# Binder mutations at the surface of an Fe2OG dioxygenase domain-containing protein

The target is an Fe2OG dioxygenase domain-containing protein from Hyphomonadaceae.

Target sequence: MTAPLPLPGDNRLGCVIEDLASKGWSWQPGFLPDALLIALREEIHALEAEAALAPAGIGREDAFQVDHSIRKTRITWLDDSSPAQLAFSDWAEHLREALNRSLLLGLFEFEACYAVYPQGGFYDRHLDSFEGAKNRIVSLVVYLNDEWSEDDGGALVVWPEGAGEDDTPAATLVPEGGGVVLMLSEAIPHAVQPTARQRYGIAGWWRVNQAIDGQVIPIS

Starting binder: MEKKFMTQEELREFVLEYMKQTKDEKEQLRKAVEELKSKNYSLVTLYMLKRMFRNLARARKRR

The structures and binding outcomes described here are all computed from predicted models; none has been measured in an experiment.

## The N-terminal loop and the start of helix 3

Round 1 combines two mutations in the starting design, F5R and L43F. F5 sits in the binder's N-terminal loop and touches target residues A21, L103 and L104. L43, at the start of the binder's helix 3, pairs with target A21 through a backbone-backbone hydrogen bond, while its side chain lies against target S22, K23 and E161. The modelled interaction is about as strong as before, so the starting design remains the current lead. R5 gives up A21 but hydrogen-bonds to the backbone of target S102 and still touches L103 and L104. F43 keeps the backbone pairing and its old neighbors, and reaches target G24, L184 and A187 as well. The arginine's polar contact may offset lost nonpolar packing, but the pair cannot be separated here.

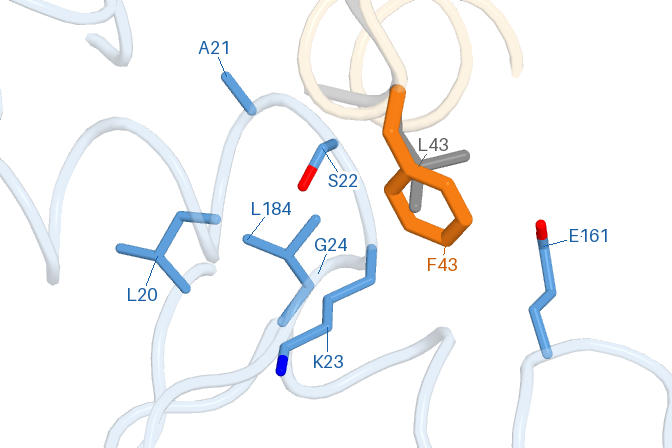
L43F beside target residues A21, S22, K23, G24, E161 and L184, with the old side chain in gray, the new one in orange and the target in blue. Here and below, any dashes link polar atoms that lie close in one sampled model; the text counts only contacts that most of the models share.

Round 2 makes a single mutation, S42F. S42 is a loop residue just before helix 3, and its small side chain rests against target A21. The change is predicted to impair binding severely, and the current lead stays as it was. The model no longer places the complex reliably, so the new contacts cannot be read. A likely reason is size: phenylalanine is far bulkier than serine, and this spot may not have room for it.

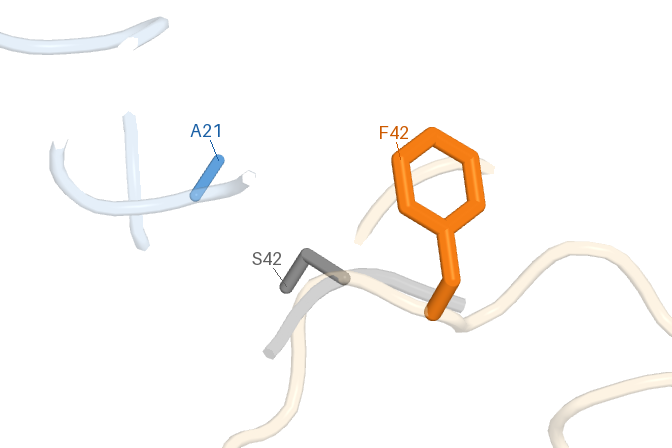
S42F laid onto the earlier design's pose, beside target residue A21.

Round 3 pairs L43N with L56M. L43 has the contacts described in round 1, and L56, further along helix 3, makes only a slight contact with target I219. Binding is predicted to be far weaker, and the lead is kept. Again the pose is too uncertain to give dependable contacts. Asparagine is polar and offers less nonpolar surface than leucine, which may hurt at position 43, though L56M changes at the same time.

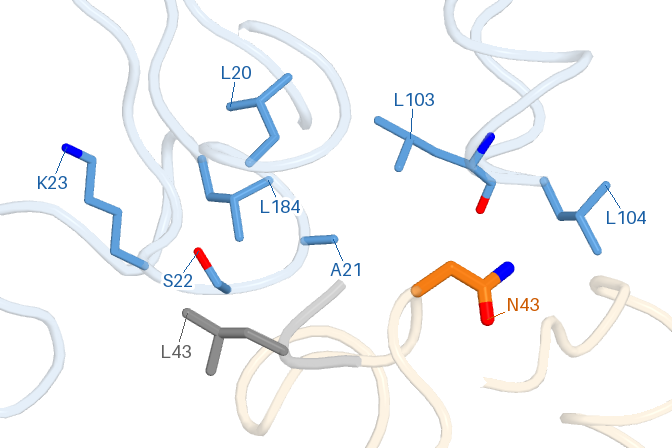
L43N laid onto the earlier design's pose, near target residues L20, A21, S22, K23, L103, L104 and L184.

## Helix 1 and its neighbors

Round 4 tests Q8F. Q8 is on the binder's helix 1 and lies against target I212. The mutation is predicted to impair binding, so it is not carried forward. No reliable placement comes out of the model, and the contacts therefore cannot explain the loss. The bulk of the phenylalanine ring is one possible cause.

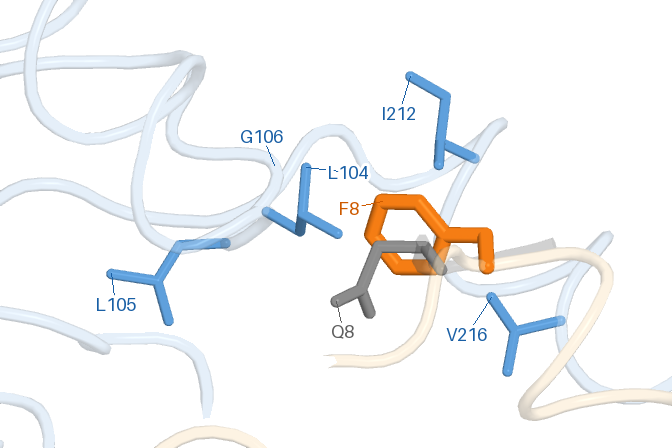
Q8F near target residues L104, L105, G106, I212 and V216.

Round 5 joins Q8I to L43M, again starting from Q8 against target I212 and L43 against target S22, K23 and E161. The predicted strength of binding hardly moves, and the current lead stands. I8 loses I212 and makes only slight contact with target L104 and G106. M43 preserves the backbone pairing with A21 and the leucine's side-chain contacts, and adds target G24 and L184. Methionine is nonpolar like leucine, which may be why position 43 tolerates it; the added contacts may also make up for what I8 loses.

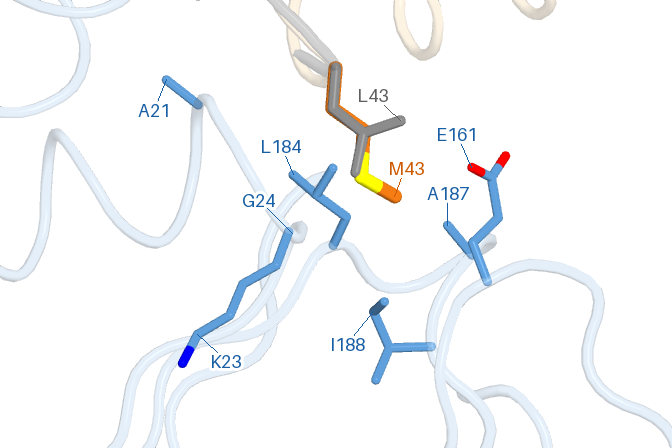
L43M beside target residues A21, K23, G24, E161, L184, A187 and I188.

## Positions 5 and 43 revisited

Round 6 changes F5 to serine, F5S, replacing a ring that touches target A21, L103 and L104. The outcome is about level with the current lead, which does not change. S5 keeps only L104. Elsewhere, the binder's R51 now touches target E186, M52 touches D213 and L56 touches G214. These gains may compensate for the packing that the small, polar serine cannot supply.

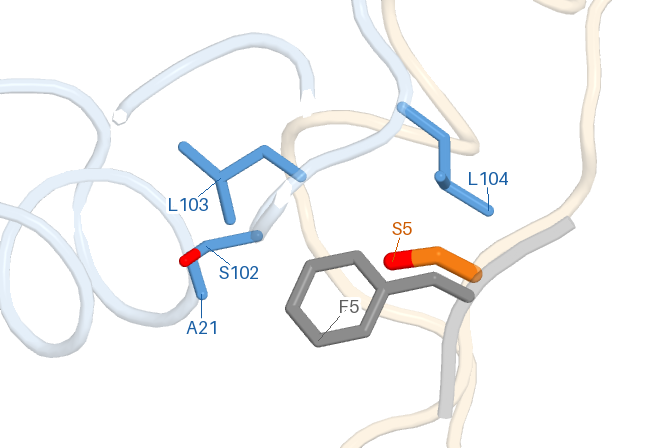
F5S near target residues A21, S102, L103 and L104.

Round 7 combines F5Y with N55V. F5 has the same three target neighbors, and N55, on helix 3, makes a slight contact with target D213. The modelled interaction gets weaker, and both mutations are set aside. The pose is not dependable enough to list new contacts. Valine gives up a polar side chain near a charged aspartate, which may contribute, but the two changes are not tested apart.

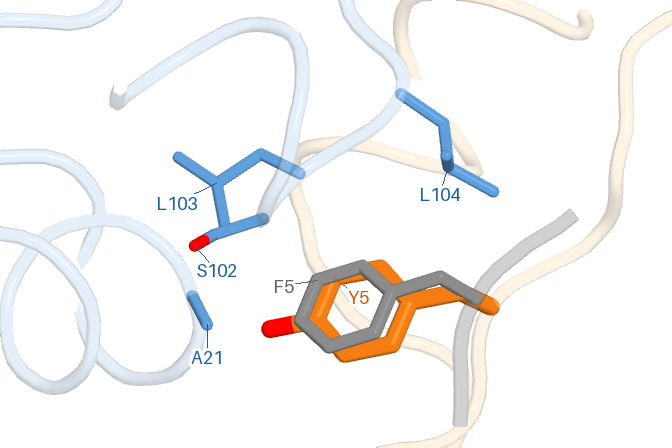
F5Y near target residues A21, S102, L103 and L104.

Round 8 makes L43F on its own. L43 starts from its backbone pairing with target A21 and its side-chain contacts with S22, K23 and E161. This mutation is predicted to improve binding, and the design carrying F43 becomes the current lead. F43 keeps all of those contacts and adds target G24 and L184. The binder's R51, M52 and N55 also gain contacts with target E186, D213 and G214 respectively. The larger, nonpolar aromatic ring probably covers more of this surface than leucine does.

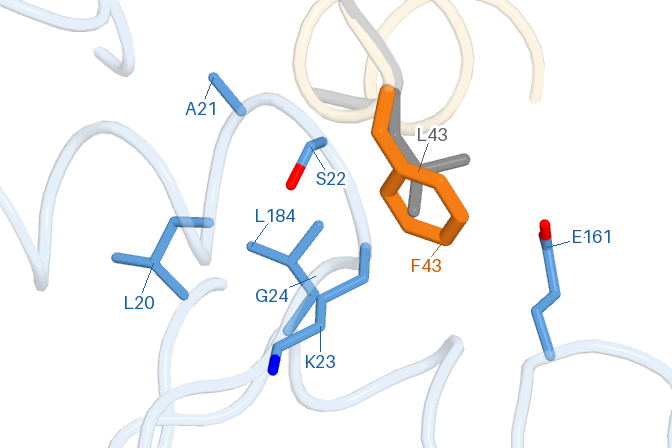
L43F beside target residues L20, A21, S22, K23, G24, E161 and L184.

Round 9 returns to the loop with F5K, replacing the phenylalanine that touches target A21, L103 and L104. Predicted binding is essentially unchanged, and the lead stays in place. K5 hydrogen-bonds to the backbone of target S102 and keeps L104, but loses A21 and L103. Three contacts from helix 3 also disappear: V44 with target L184, M48 with I137 and M52 with D213. The new polar contact may balance these losses.

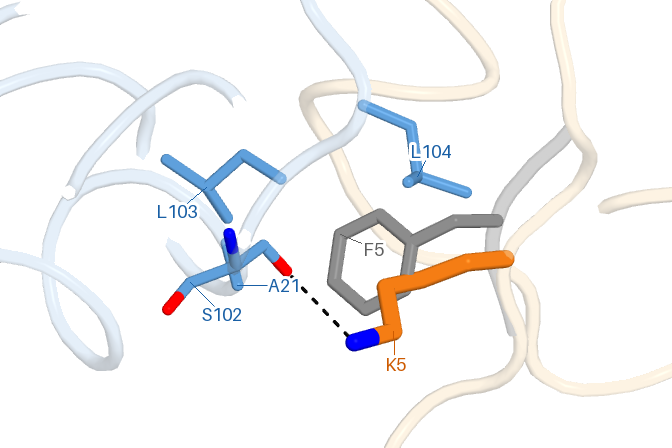
F5K near target residues A21, S102, L103 and L104.

## The charged face of helix 3 and the outer positions

Round 10 tests R51N. R51 forms salt bridges with target E186 and D213, hydrogen-bonds to the backbone of target K134, and lies against I137 and E186. The mutation is predicted to diminish binding drastically, and R51 is retained. The model gives no trustworthy pose for the variant. Asparagine is shorter and uncharged, so it cannot replace the salt bridges to two acidic residues, which is the likeliest reason for the drop.

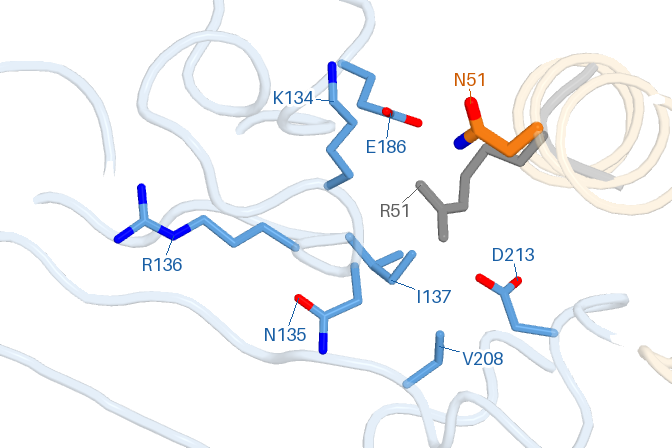
R51N laid onto the earlier design's pose, near target residues K134, N135, R136, I137, E186, V208 and D213.

Round 11 brings together M19R, on helix 1, and R60I, near the end of helix 3. In the current lead, neither residue has a lasting contact with the target. Together they are predicted to impair binding, and the lead is unchanged. The new side chains do not settle against the target either. Contacts between the binder's Q8 and target I212, M52 and D213, and N55 and G214 are lost, but nothing in the model shows why.

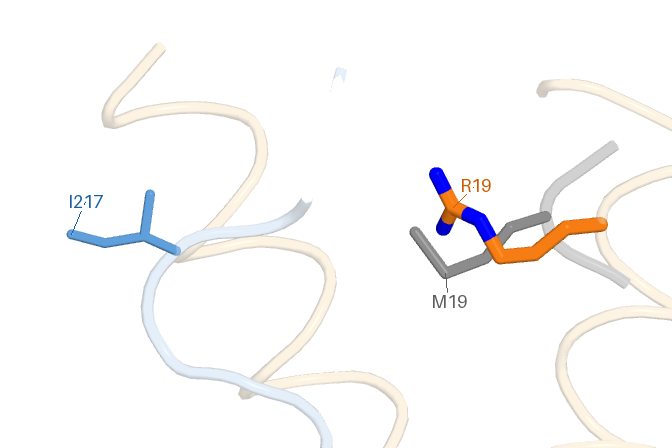
M19R with the nearby target residue I217.

## Aromatic side chains and the ends of the interface

Round 12 pairs F5Y with L56Y. F5 touches target A21, L103 and L104, while L56 touches target G214. The pair is predicted to boost binding, and the current lead now carries Y5, F43 and Y56. Y5 keeps all three of its predecessor's contacts, and Y56 moves to target I217. The binder's Q8 gains a hydrogen bond to the backbone of target L104, although it loses I212, and M52 and N55 lose their contacts with D213. Tyrosine keeps an aromatic ring at position 5, which fits the preserved packing, but the gain cannot be assigned to either mutation.

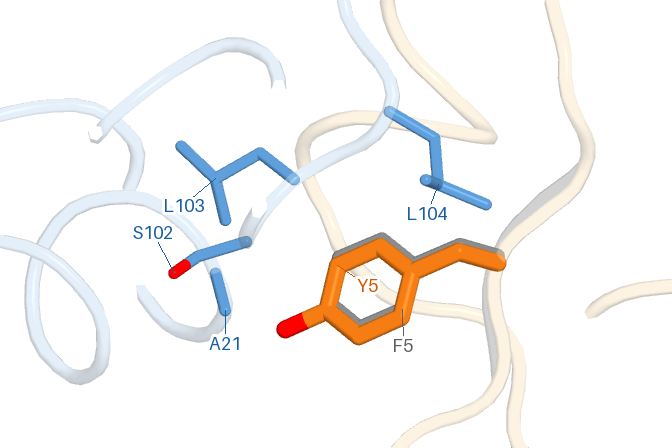
F5Y near target residues A21, S102, L103 and L104.

Round 13 combines Y5L with F43E. Y5 has the contacts just described; F43 pairs with the backbone of target A21 and touches A21, S22, K23, G24, E161 and L184. Binding is predicted to be far weaker, and the lead is kept. L5 retains L103 and L104 but not A21. E43 retains the backbone pairing, S22 and K23, loses G24 and L184, and places its negative charge close to that of target E161. Repulsion between these like charges, with the loss of the nonpolar ring, is a plausible cause, though Y5L may contribute.

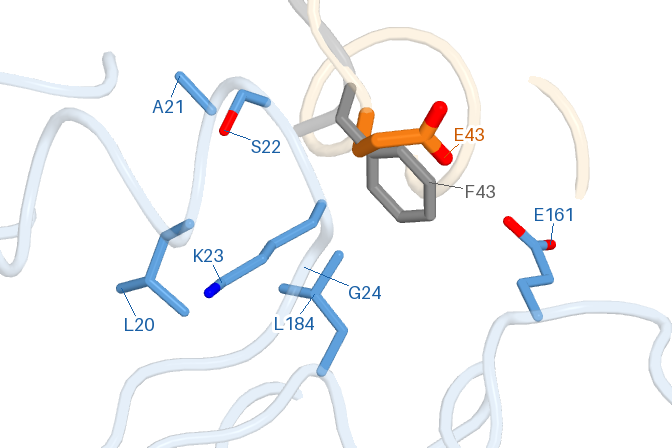
F43E beside target residues L20, A21, S22, K23, G24, E161 and L184.

Round 14 changes K3Y, in the N-terminal loop, where K3 has no lasting contact with the target. The modelled interaction gets stronger, and Y3 joins the current lead. Y3 lies against target A21 and S22, while Y5 gives up its own contact with A21. The new aromatic ring probably covers surface that the lysine left open.

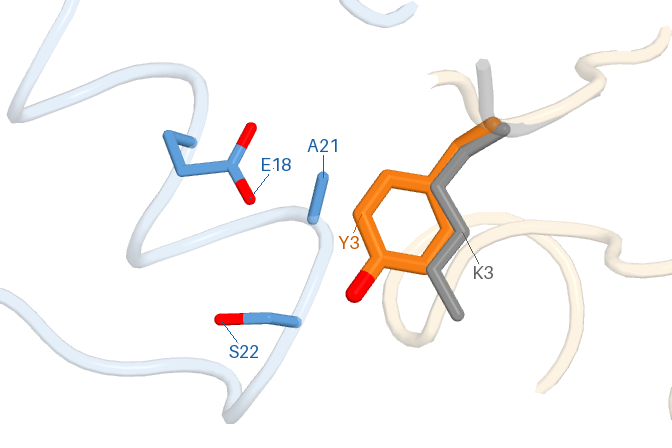
K3Y near target residues E18, A21 and S22.

Round 15 tests M52K, on helix 3. In this lead M52 has no lasting contact with the target. The prediction shows no meaningful difference, so M52 is kept. K52 finds no steady contact either, which fits a position that contributes little directly.

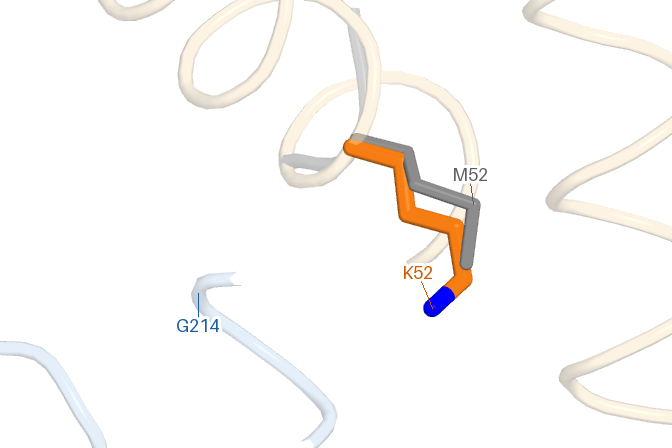
M52K with the nearby target residue G214.

## The whole interface

The best design overall is the one from round 14. It differs from the start by K3Y, F5Y, L43F and L56Y, and its predicted binding is far stronger.

Final design: MEYKYMTQEELREFVLEYMKQTKDEKEQLRKAVEELKSKNYSFVTLYMLKRMFRNYARARKRR

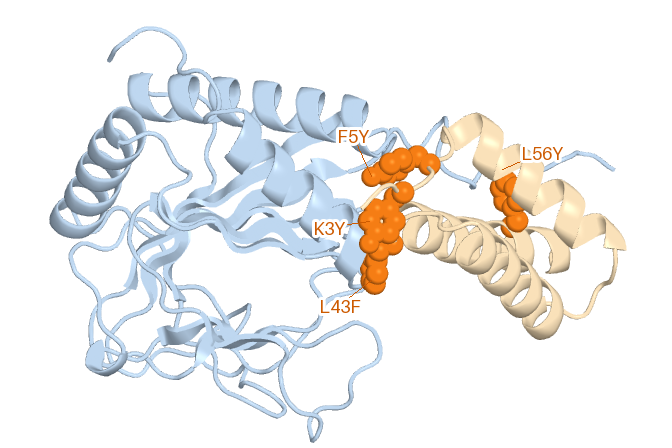
The whole final complex, with the target in pale blue, the binder in pale orange and the side chains that differ from the start as orange spheres.

## What this target wants from a binder

The predictions favor a large aromatic side chain at position 43, against target S22, K23, G24, E161 and L184. Leucine is weaker there, and methionine, tested alongside Q8I, gives no gain. Asparagine and glutamate both appear in pairs that fare much worse, so polar groups look risky, especially a negative charge near E161.

In the N-terminal loop, tyrosine at position 3 is favored against A21 and S22. Position 5 is more forgiving: serine and lysine match phenylalanine, and tyrosine belongs to one improved pair and one weakened pair. Position 42 appears to need a small residue beside A21. Position 8 does better with glutamine than with phenylalanine.

On helix 3, R51 should stay, since it answers the acidic E186 and D213. K50 and R54 also form modelled salt bridges, with E161 and E186. Y47 hydrogen-bonds to the backbone of I137, S185 and E186, while V44 and M48 cover nonpolar residues including L105. These five are untested, but their contacts argue for keeping them. Position 52 seems free to vary, yet the M19R and R60I pair is a caution that residues without direct contacts can still matter.